A phenylalanine, set in a loop rich in proline and glycine, was the most distinctive residue of the site examined on the target, an SgcJ/EcaC family oxidoreductase from Hymenobacter.

Target sequence: MPLLALSTFTYGQTKTDEAQINKILDGYMAVDTNTKKLNFDVLLSNSTEDASWVNIVGMHWKGRETMRKAFHAMFEERDMFKNVPFEKKSTTIRFVTPDVAIASVVTHVGEFFPPDGVNRGFNVNPAADEMGTMVFVKKNGKWLFTSGQNTVVDARAVDPMK

Starting minibinder, 71 residues: IIDEPSKGMTYREVADKLAEATREIDAAKPSDEKLLALVDELIQFVQDSDLDDFEKAMLIYSVVKHFLIDR

This is the structural model for those sequences.
């Protein structure tokens, strides 16, 4: 095969890989249903068994089952997220190897009031964008989430590039 | 600023006490040195509670953000 044809085939495979990862992310973030509620079952069913998550305050949930329990406790049992919308704003995917990808995902999160959704003044978490770094691995032809970390985009911070 | 121990309080009871204390501190307009000492007291109140690690972290984060980051 000519060198150009091989490069085109590799590019086409990368676009298919991006589509698979975006399908997981769009399902997780309820893009097609536009419910603005996270679908943790979509993420978890497309995760490695040893997947992990680091939340915004630095708690490290190690393993898919630990992630499942923590997400259930945080988003289903606690009142603070009951009416909080989550909306995917953007995704950038970088392939570190053909089988390892890093997604940078921007999510808009509505204001919320820990611990129970009642505004007490001190506990206002304003609506903000959040940046997630999410690592995916390809195993047996299937892309799986394996590591994620979330942080808040603080508009008050001075961006040195602006 | 809070004379009651946090041990045995529910998540909501801890948050309500913090809200009350926060209003008192804001109204008092303490010096920076006094404010830091009062914030330390609120953090210790949360840390001494029976709340889980996530609940403690979210409440401590909220207190620090309110007094020391949001101006």
């Amino acid at each position: 095969m000519p060198l150009l044809a091989l490069s085109t085939f590799t590019y086409g495979q990368t676009k298919t890989d991006e589509a698979q990862i975006n399908k997981i992310l769009d399902g997780y973030m309820a893009v097609d249903t536009n419910t603005k509620k996270l679908n943790f079952d979509v993420l978890l069913s497309n995760s490695t068994e040893d997947a992990s998550w680091v939340n915004i305050v630095g708690m490290h949930w190690k393993g898919r089952e630990t992630m499942r329990k923590a997400f259930h406790a945080m988003f289903e049992e606690r009142d603070m997220f009951k009416n909080v919308p989550f909306e995917k704003k953007s995704t950038t995917i970088r392939f570190v190897t053909p089988d390892v990808a890093i997604a940078s995902v921007v999510t808009h999160v509505g204001e919320f009031f820990p611990p129970d959704g009642v505004n007490r003044g001190f506990n206002v978490n304003p609506a903000a964008d959040e940046m997630g770094t999410m690592v995916f691995v390809k195993k047996n032809g299937k892309w799986l989430f394996t590591s994620g970390q979330n942080t808040v985009v603080d508009a008050r911070a001075v961006d040195p590039m602006k | 600023i809070i004379d009651e121990p946090s041990k045995g309080m529910t998540y909501r009871e801890v948050a309500d006490k913090l809200a009350e204390a926060t209003r008192e501190i804001d109204a008092a307009k303490p010096s920076d040195e006094k404010l830091l000492a009062l914030v330390d007291e609120l953090i210790q109140f949360v840390q001494d509670s029976d709340l889980d690690d996530f609940e403690k972290a979210m409440l401590i984060y909220s207190v620090v953000k309110h007094f020391l980051i949001d101006r």

Nothing was measured in a laboratory; all structures and outcomes were computed. Each variant carried binder mutations made on the best design so far, termed the template.

Variant 1 tried Y11W and T22W against the target, and the prediction was a probable impairment. Both put a bulky indole ring on helix 1. Neither this variant nor the starting design could be placed reliably on the target, so contacts offered no explanation.

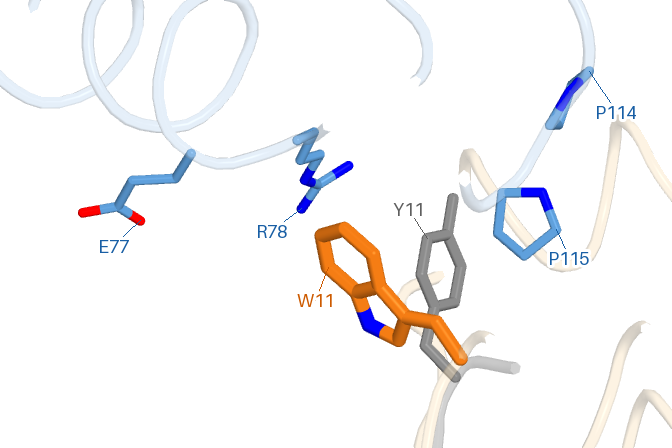
Binder Y11W with target E77, R78, P114 and P115; close-ups show old side chains in gray, new ones in orange and target residues in blue. The close-ups each come from a single predicted structure, whose polar contacts are dashed; the text goes by what most predictions agree on, which may be fewer bonds.

Benchmarked against the template, variant 2, T22I with M58W, ranked lower for predicted binding. It removed a hydroxyl from helix 1 and enlarged a hydrophobic side chain on helix 3. The binder's placement stayed uncertain.

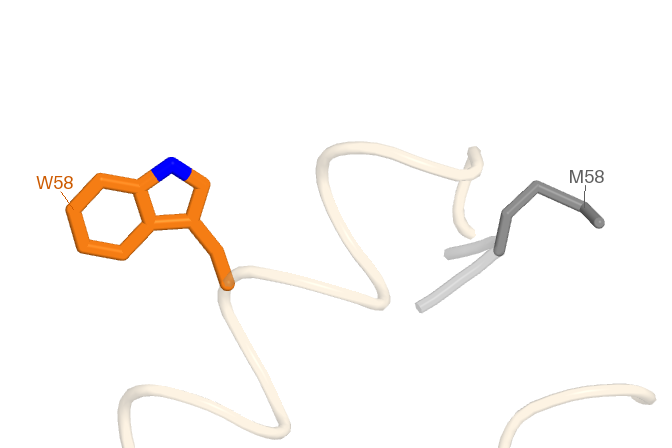
Binder M58W, with the old binder overlaid on the new pose and no target residue near enough to draw.

Carrying D16L, V63Y and D70Q, variant 3 was expected to bind less readily. Helix 1 and the C-terminal loop each lost a negative charge, and helix 3 gained an aromatic ring. No dependable interface emerged to interpret.

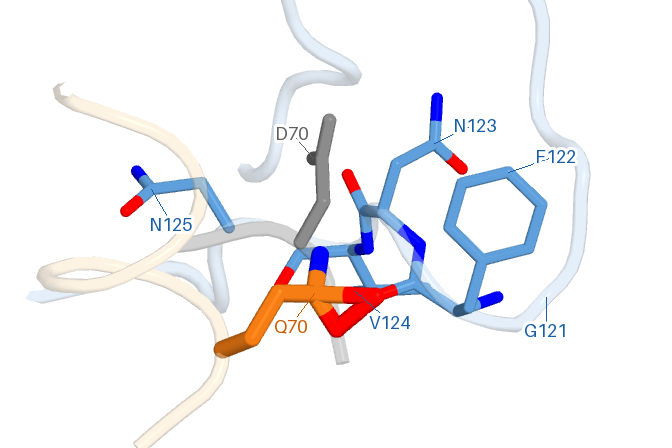
Binder D70Q beside target G121 to N125, with the old binder overlaid on the new pose.

The predicted affinity of variant 4, R12E with D53E, came out behind the template's. A charge was reversed on helix 1 and an acid lengthened on helix 3, but the binding mode remained unresolved.

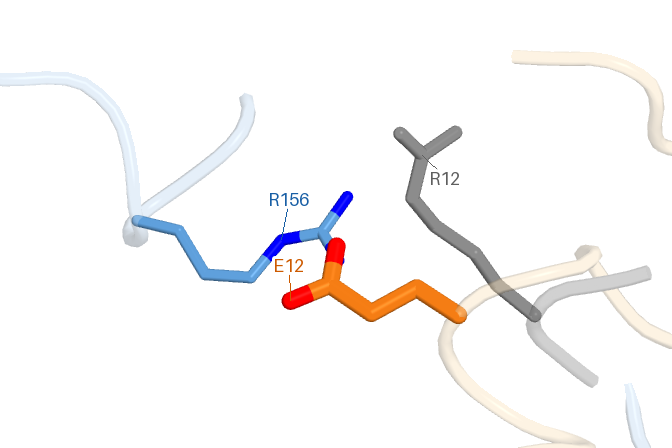
Binder R12E near target R156, with the old binder overlaid on the new pose.

Judged against the template, E55D in variant 5 conferred greatly improved predicted binding. The binder now had a defined position, with D55 on helix 3 forming a salt bridge to target R78. Aspartate keeps glutamate's charge on a side chain one methylene shorter, which may have held the carboxylate better for pairing. This variant became the template.

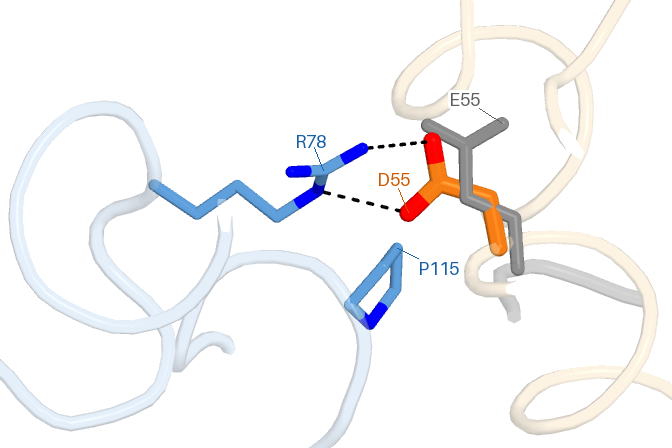
Binder E55D with target R78 and P115.

Variant 6 repeated T22I with M58W, and modelled binding deteriorated sharply versus the new template. Binder T22 had rested against target F122, and binder M58 against target P114. With both replaced, the placement became uncertain again, though neither mutation could be blamed alone.

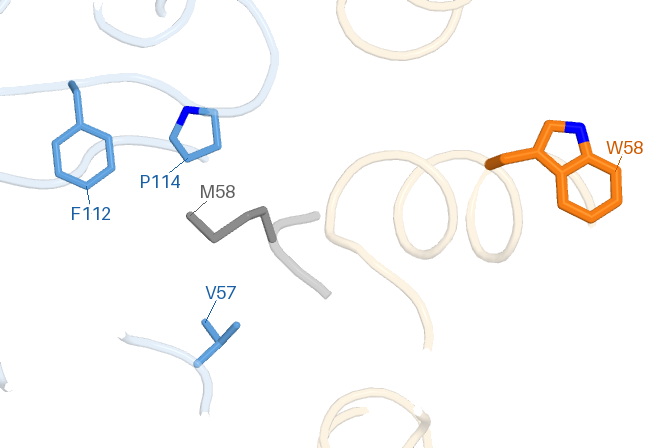
Binder M58W with target V57, F112 and P114, the variant overlaid on the earlier pose.

Variant 7 tried M58W, V63I and I69S, and the prediction was a probable improvement. Where methionine had met target P114, binder W58 spread across target I56, V57, M59, M80, F112 and P114, a hydrophobic patch suited to a broad ring. Binder I63 kept valine's contact with target F122, while S69, in the C-terminal loop, gave up a marginal contact with target R156. Binder Y11 shifted from target P115 to R78, and binder F54 left target M80. Tryptophan was a plausible contributor but was not isolated. All three mutations were carried forward.

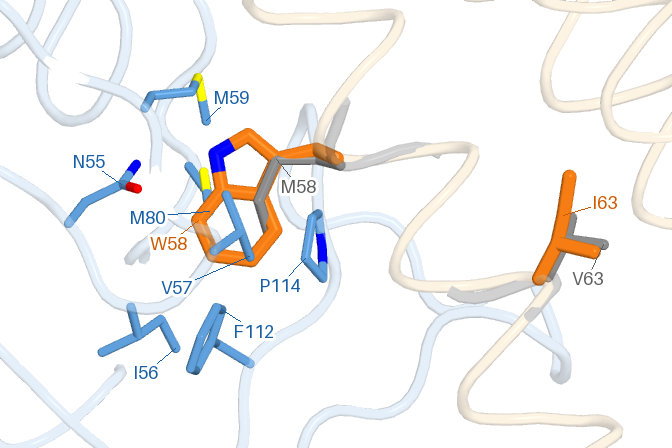
Binder M58W and V63I with target I56, V57, M59, M80, F112 and P114.

Benchmarked against the template, variant 8, with I2V, R12E and T22I, ranked lower for predicted binding. Binder loop position 2 had no lasting contact either way, I22 stayed against target F122, and binder F54 regained target M80. Binder R12 had grazed target R120, whereas E12 lay near target D116, suggesting repulsion between the acids.

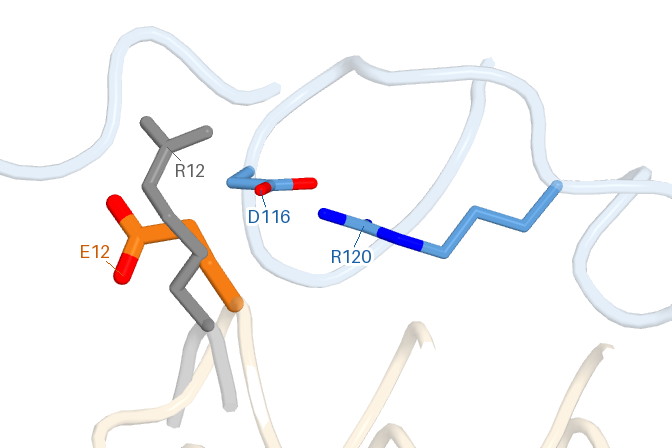
Binder R12E with target D116 and R120.

Carrying R12W, D16E and K65I, variant 9 was expected to bind far less readily. On helix 1, W12 lay against target R120 and E16 preserved the salt bridge to it. On helix 3, I65 lost lysine's faint contacts with target V124, N125 and P126, and binder W58 lost target M59. These modest shifts did not clearly explain so large a decline.

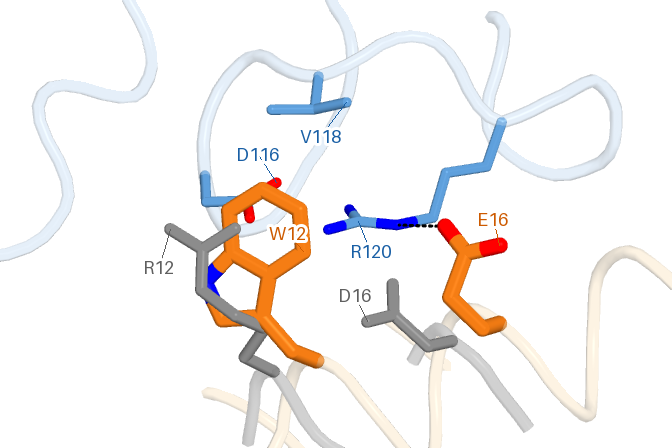
Binder R12W and D16E with target D116, V118 and R120.

The computed affinity of variant 10, K65R, came out behind the template's. Lysine had only skimmed the target loop, while arginine hydrogen-bonded to the backbone of target V124 and leaned on P126. The contacts did not explain the loss, and an added hydrogen bond evidently did not guarantee a better prediction.

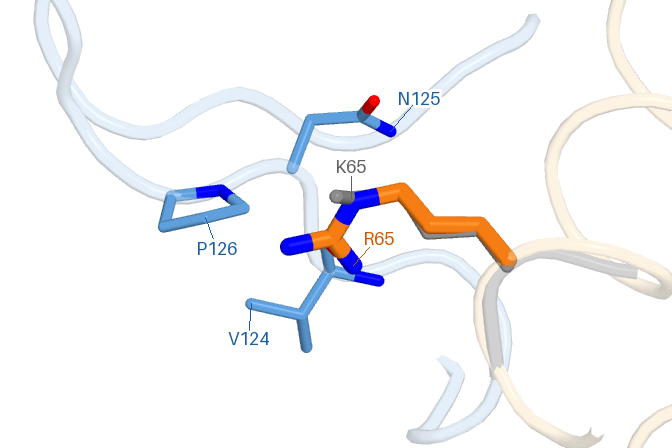
Binder K65R with target V124, N125 and P126.

Judged against the template, F54K, D55H and Y61F in variant 11 conferred greatly diminished predicted binding. On helix 3, F54 had contacted target M59, M74 and R78, binder D55 had paired with target R78, and binder Y61 had met target V57. The variant could not be positioned reliably. Removing an acid and adding a lysine beside the target arginine probably spoiled the charge match.

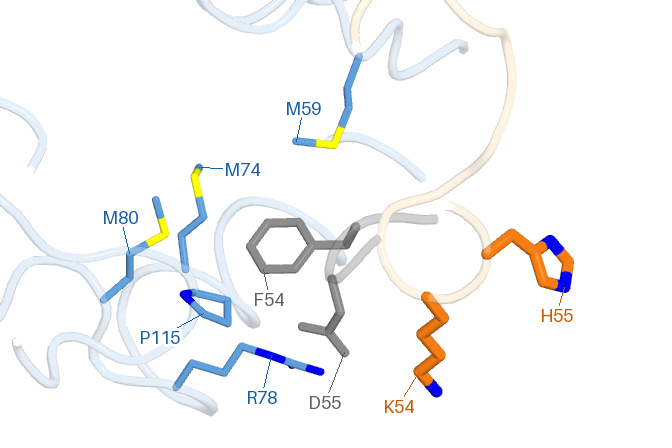
Binder F54K and D55H with target M59, M74, R78, M80 and P115, the variant overlaid on the earlier pose.

Variant 12 combined T22Y with F54W, and modelled binding deteriorated. Binder Y22 reached target G121 as well as F122, and binder W54 added target A73 and M80 to phenylalanine's partners. Binder A19, however, lost target F122, so the larger rings may have disturbed the existing fit.

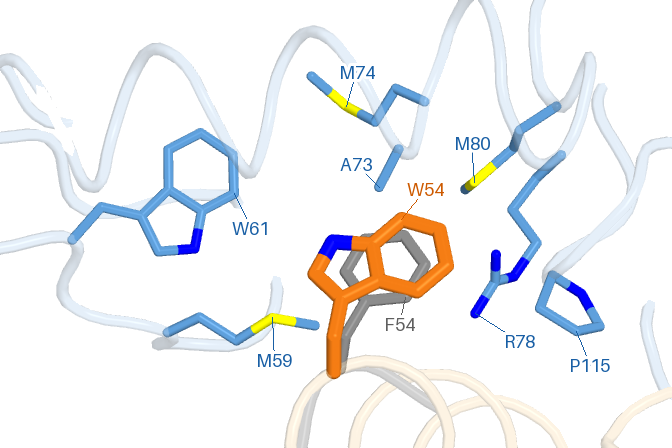
Binder F54W with target M59, A73, M74, R78 and M80.

Variant 13 tried D53E and D70R, and the prediction was a probable improvement. Binder D53 had brushed target M59, whereas E53 made no persistent contact, and neither did aspartate or arginine at loop position 70. Binder F54 also lost target M59. The contacts left the gain unexplained, although the less negative net charge might have mattered. Both mutations entered the template.

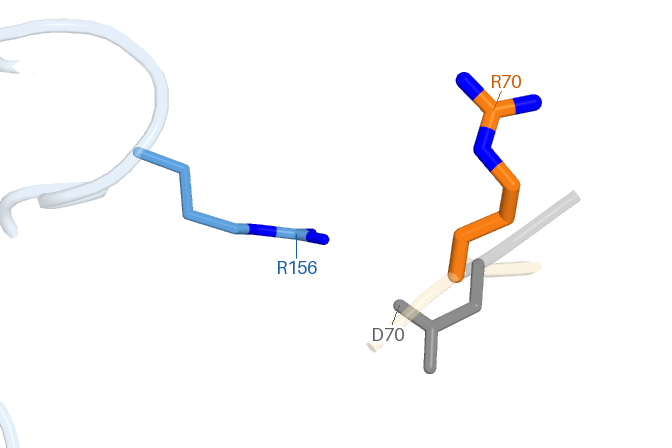
Binder D70R with target R156.

Benchmarked against that template, variant 14, with A15D, D16Y and T22R, ranked far lower for predicted binding. On helix 1, A15 had nestled against target R120, binder D16 had formed a salt bridge to it, and binder T22 had touched target F122. The variant had no trustworthy placement, suggesting that an acid at position 15 could not compensate for bulky replacements at 16 and 22.

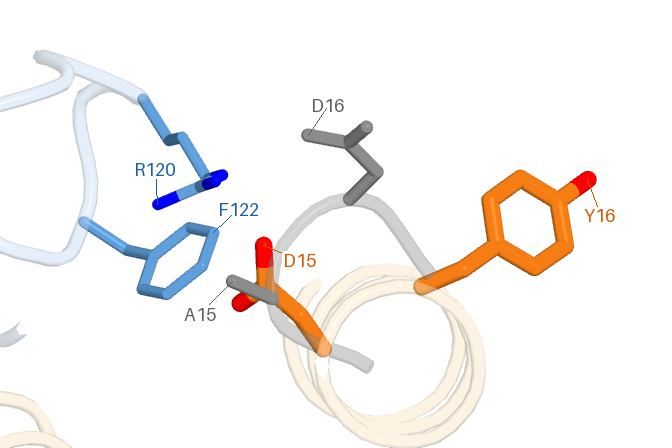
Binder A15D and D16Y with target R120 and F122.

Carrying A19V alone, variant 15 was expected to bind less readily. Like alanine, this helix 1 valine contacted target R120 and F122, but binder D16 lost its salt bridge to R120. Binder Y11 moved from target R78 to P115, while binder F54 and W58 gained target M80 and P115, respectively. The branched side chain probably nudged the helix out of its preferred fit.

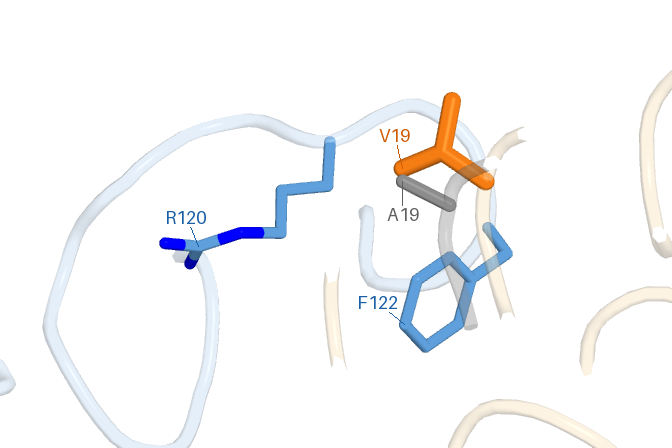
Binder A19V with target R120 and F122.

The predicted affinity of variant 16, L18Q with R71K, came out far behind the template's. L18 on helix 1 had lain against target F122, while the binder's terminal R71 had scarcely reached target R156. The binding mode became uncertain. Putting a polar amide beside the aromatic ring seemed the likelier cause, though it was not tested separately.

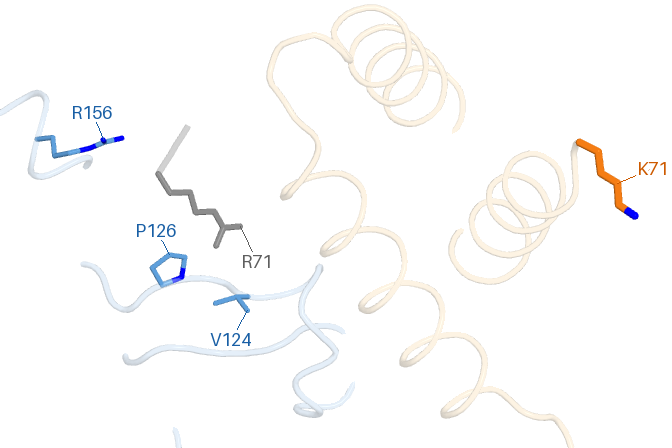
Binder R71K with target V124, P126 and R156, the variant overlaid on the earlier pose.

Judged against the template, A15Y and K65A in variant 17 conferred much weaker modelled binding. Binder Y15 extended beyond target R120 to P115 and D116, and binder A65 lost lysine's light contacts with the target loop. Binder F54 gained target M59 and binder W58 gained target P115, but binder R12 now approached target R120. Crowding and repulsion between the arginines may have outweighed the extra packing.

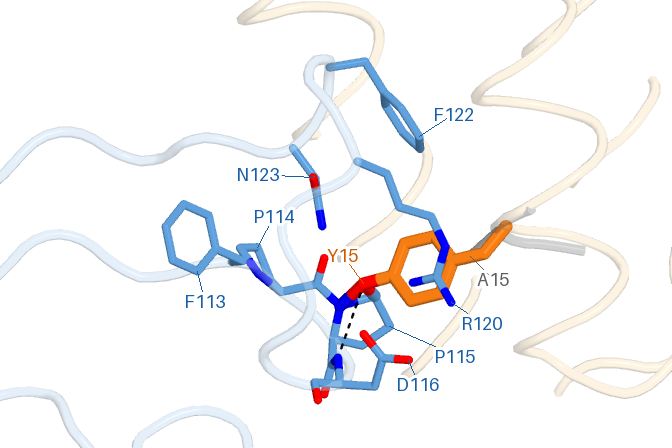
Binder A15Y with target P115, D116, R120 and F122.

Variant 18 combined A15T, A57M and Y61F, and predicted binding deteriorated steeply. Binder T15 added a hydrogen bond to target R120, while binder D16 lost its salt bridge there. On helix 3, M57 and F61 kept their predecessors' respective contacts with target M59 and V57. Binder Y11 left target R78 for P115 and a hydrogen bond with D116, and binder F54 regained target M59. The lost ion pair or the missing tyrosine hydroxyl could have contributed.

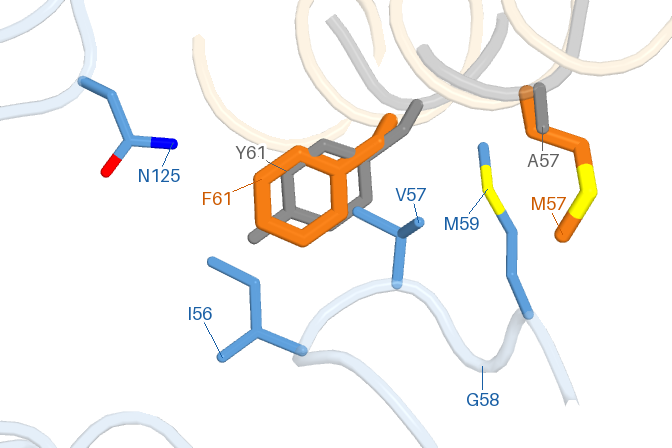
Binder Y61F and A57M with target I56, V57, G58, M59 and N125.

Variant 19 tried D55I, K65Y and R71K, and the prediction was a probable severe impairment. Binder I55 touched target R78 and P115 but could not form a salt bridge, plausibly the main cost. Binder Y65 settled on target P126, and binder K71 grazed target V124 as well as R156. Binder A57 and W58 both lost target M59, whereas binder F54 gained target M59 and W61, and binder Y11 gained target P115.

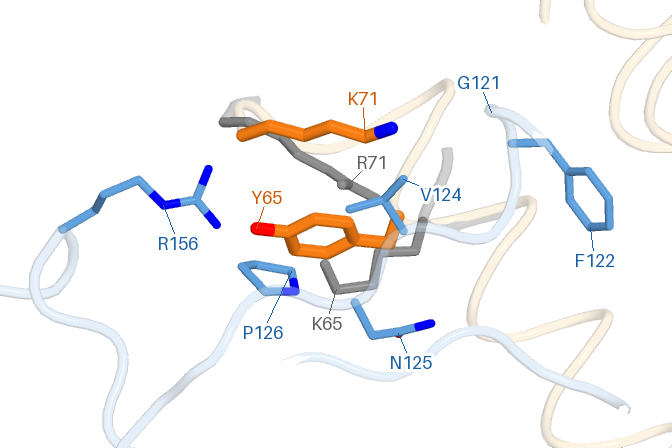
Binder K65Y and R71K with target V124, N125, P126 and R156.

The best design overall was variant 13, which carried D53E, E55D, M58W, V63I, I69S and D70R. It ranked far above the starting design for predicted binding, and its interface was modelled with confidence.

Final sequence: IIDEPSKGMTYREVADKLAEATREIDAAKPSDEKLLALVDELIQFVQDSDLDEFDKAWLIYSIVKHFLSRR

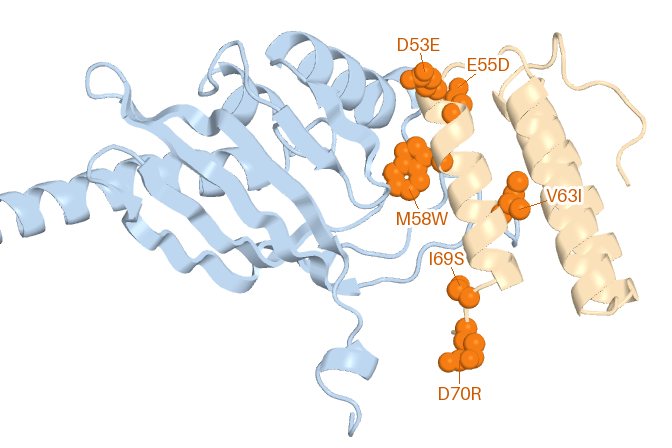
The final complex, with the target in pale blue, the binder in pale orange and side chains that differ from the start as orange spheres.

The predictions favored a binder that paired acids with two target arginines and covered the neighboring hydrophobic surfaces. Binder D52 and D55 engaged target R78, and aspartate in place of glutamate at 55 was the only gain traced to a single mutation. Binder D16 engaged target R120, alongside small alanines at binder positions 15 and 19. Target F122 was surrounded by binder L18, A19, T22, L59, S62, I63 and H66, mostly aliphatic or small side chains. A large aromatic at binder position 58 covered the patch around target V57, F112 and P114, supported by binder Y11 on target R78 and D116, binder F54 on target M74, binder A57 on target M59 and binder Y61 on target V57.

The predictions disfavored valine at binder position 19 and arginine at 65, each tested alone. Less directly, combined mutations argued against removing the acids at 16 or 55, enlarging 15 or 22, making 18 polar, replacing F54 or Y61, and bringing like charges near target D116 or R120. Added contacts often accompanied weaker predicted binding, so the results favored preserving the salt bridges and the close fit of helix 1 over simply adding bulk.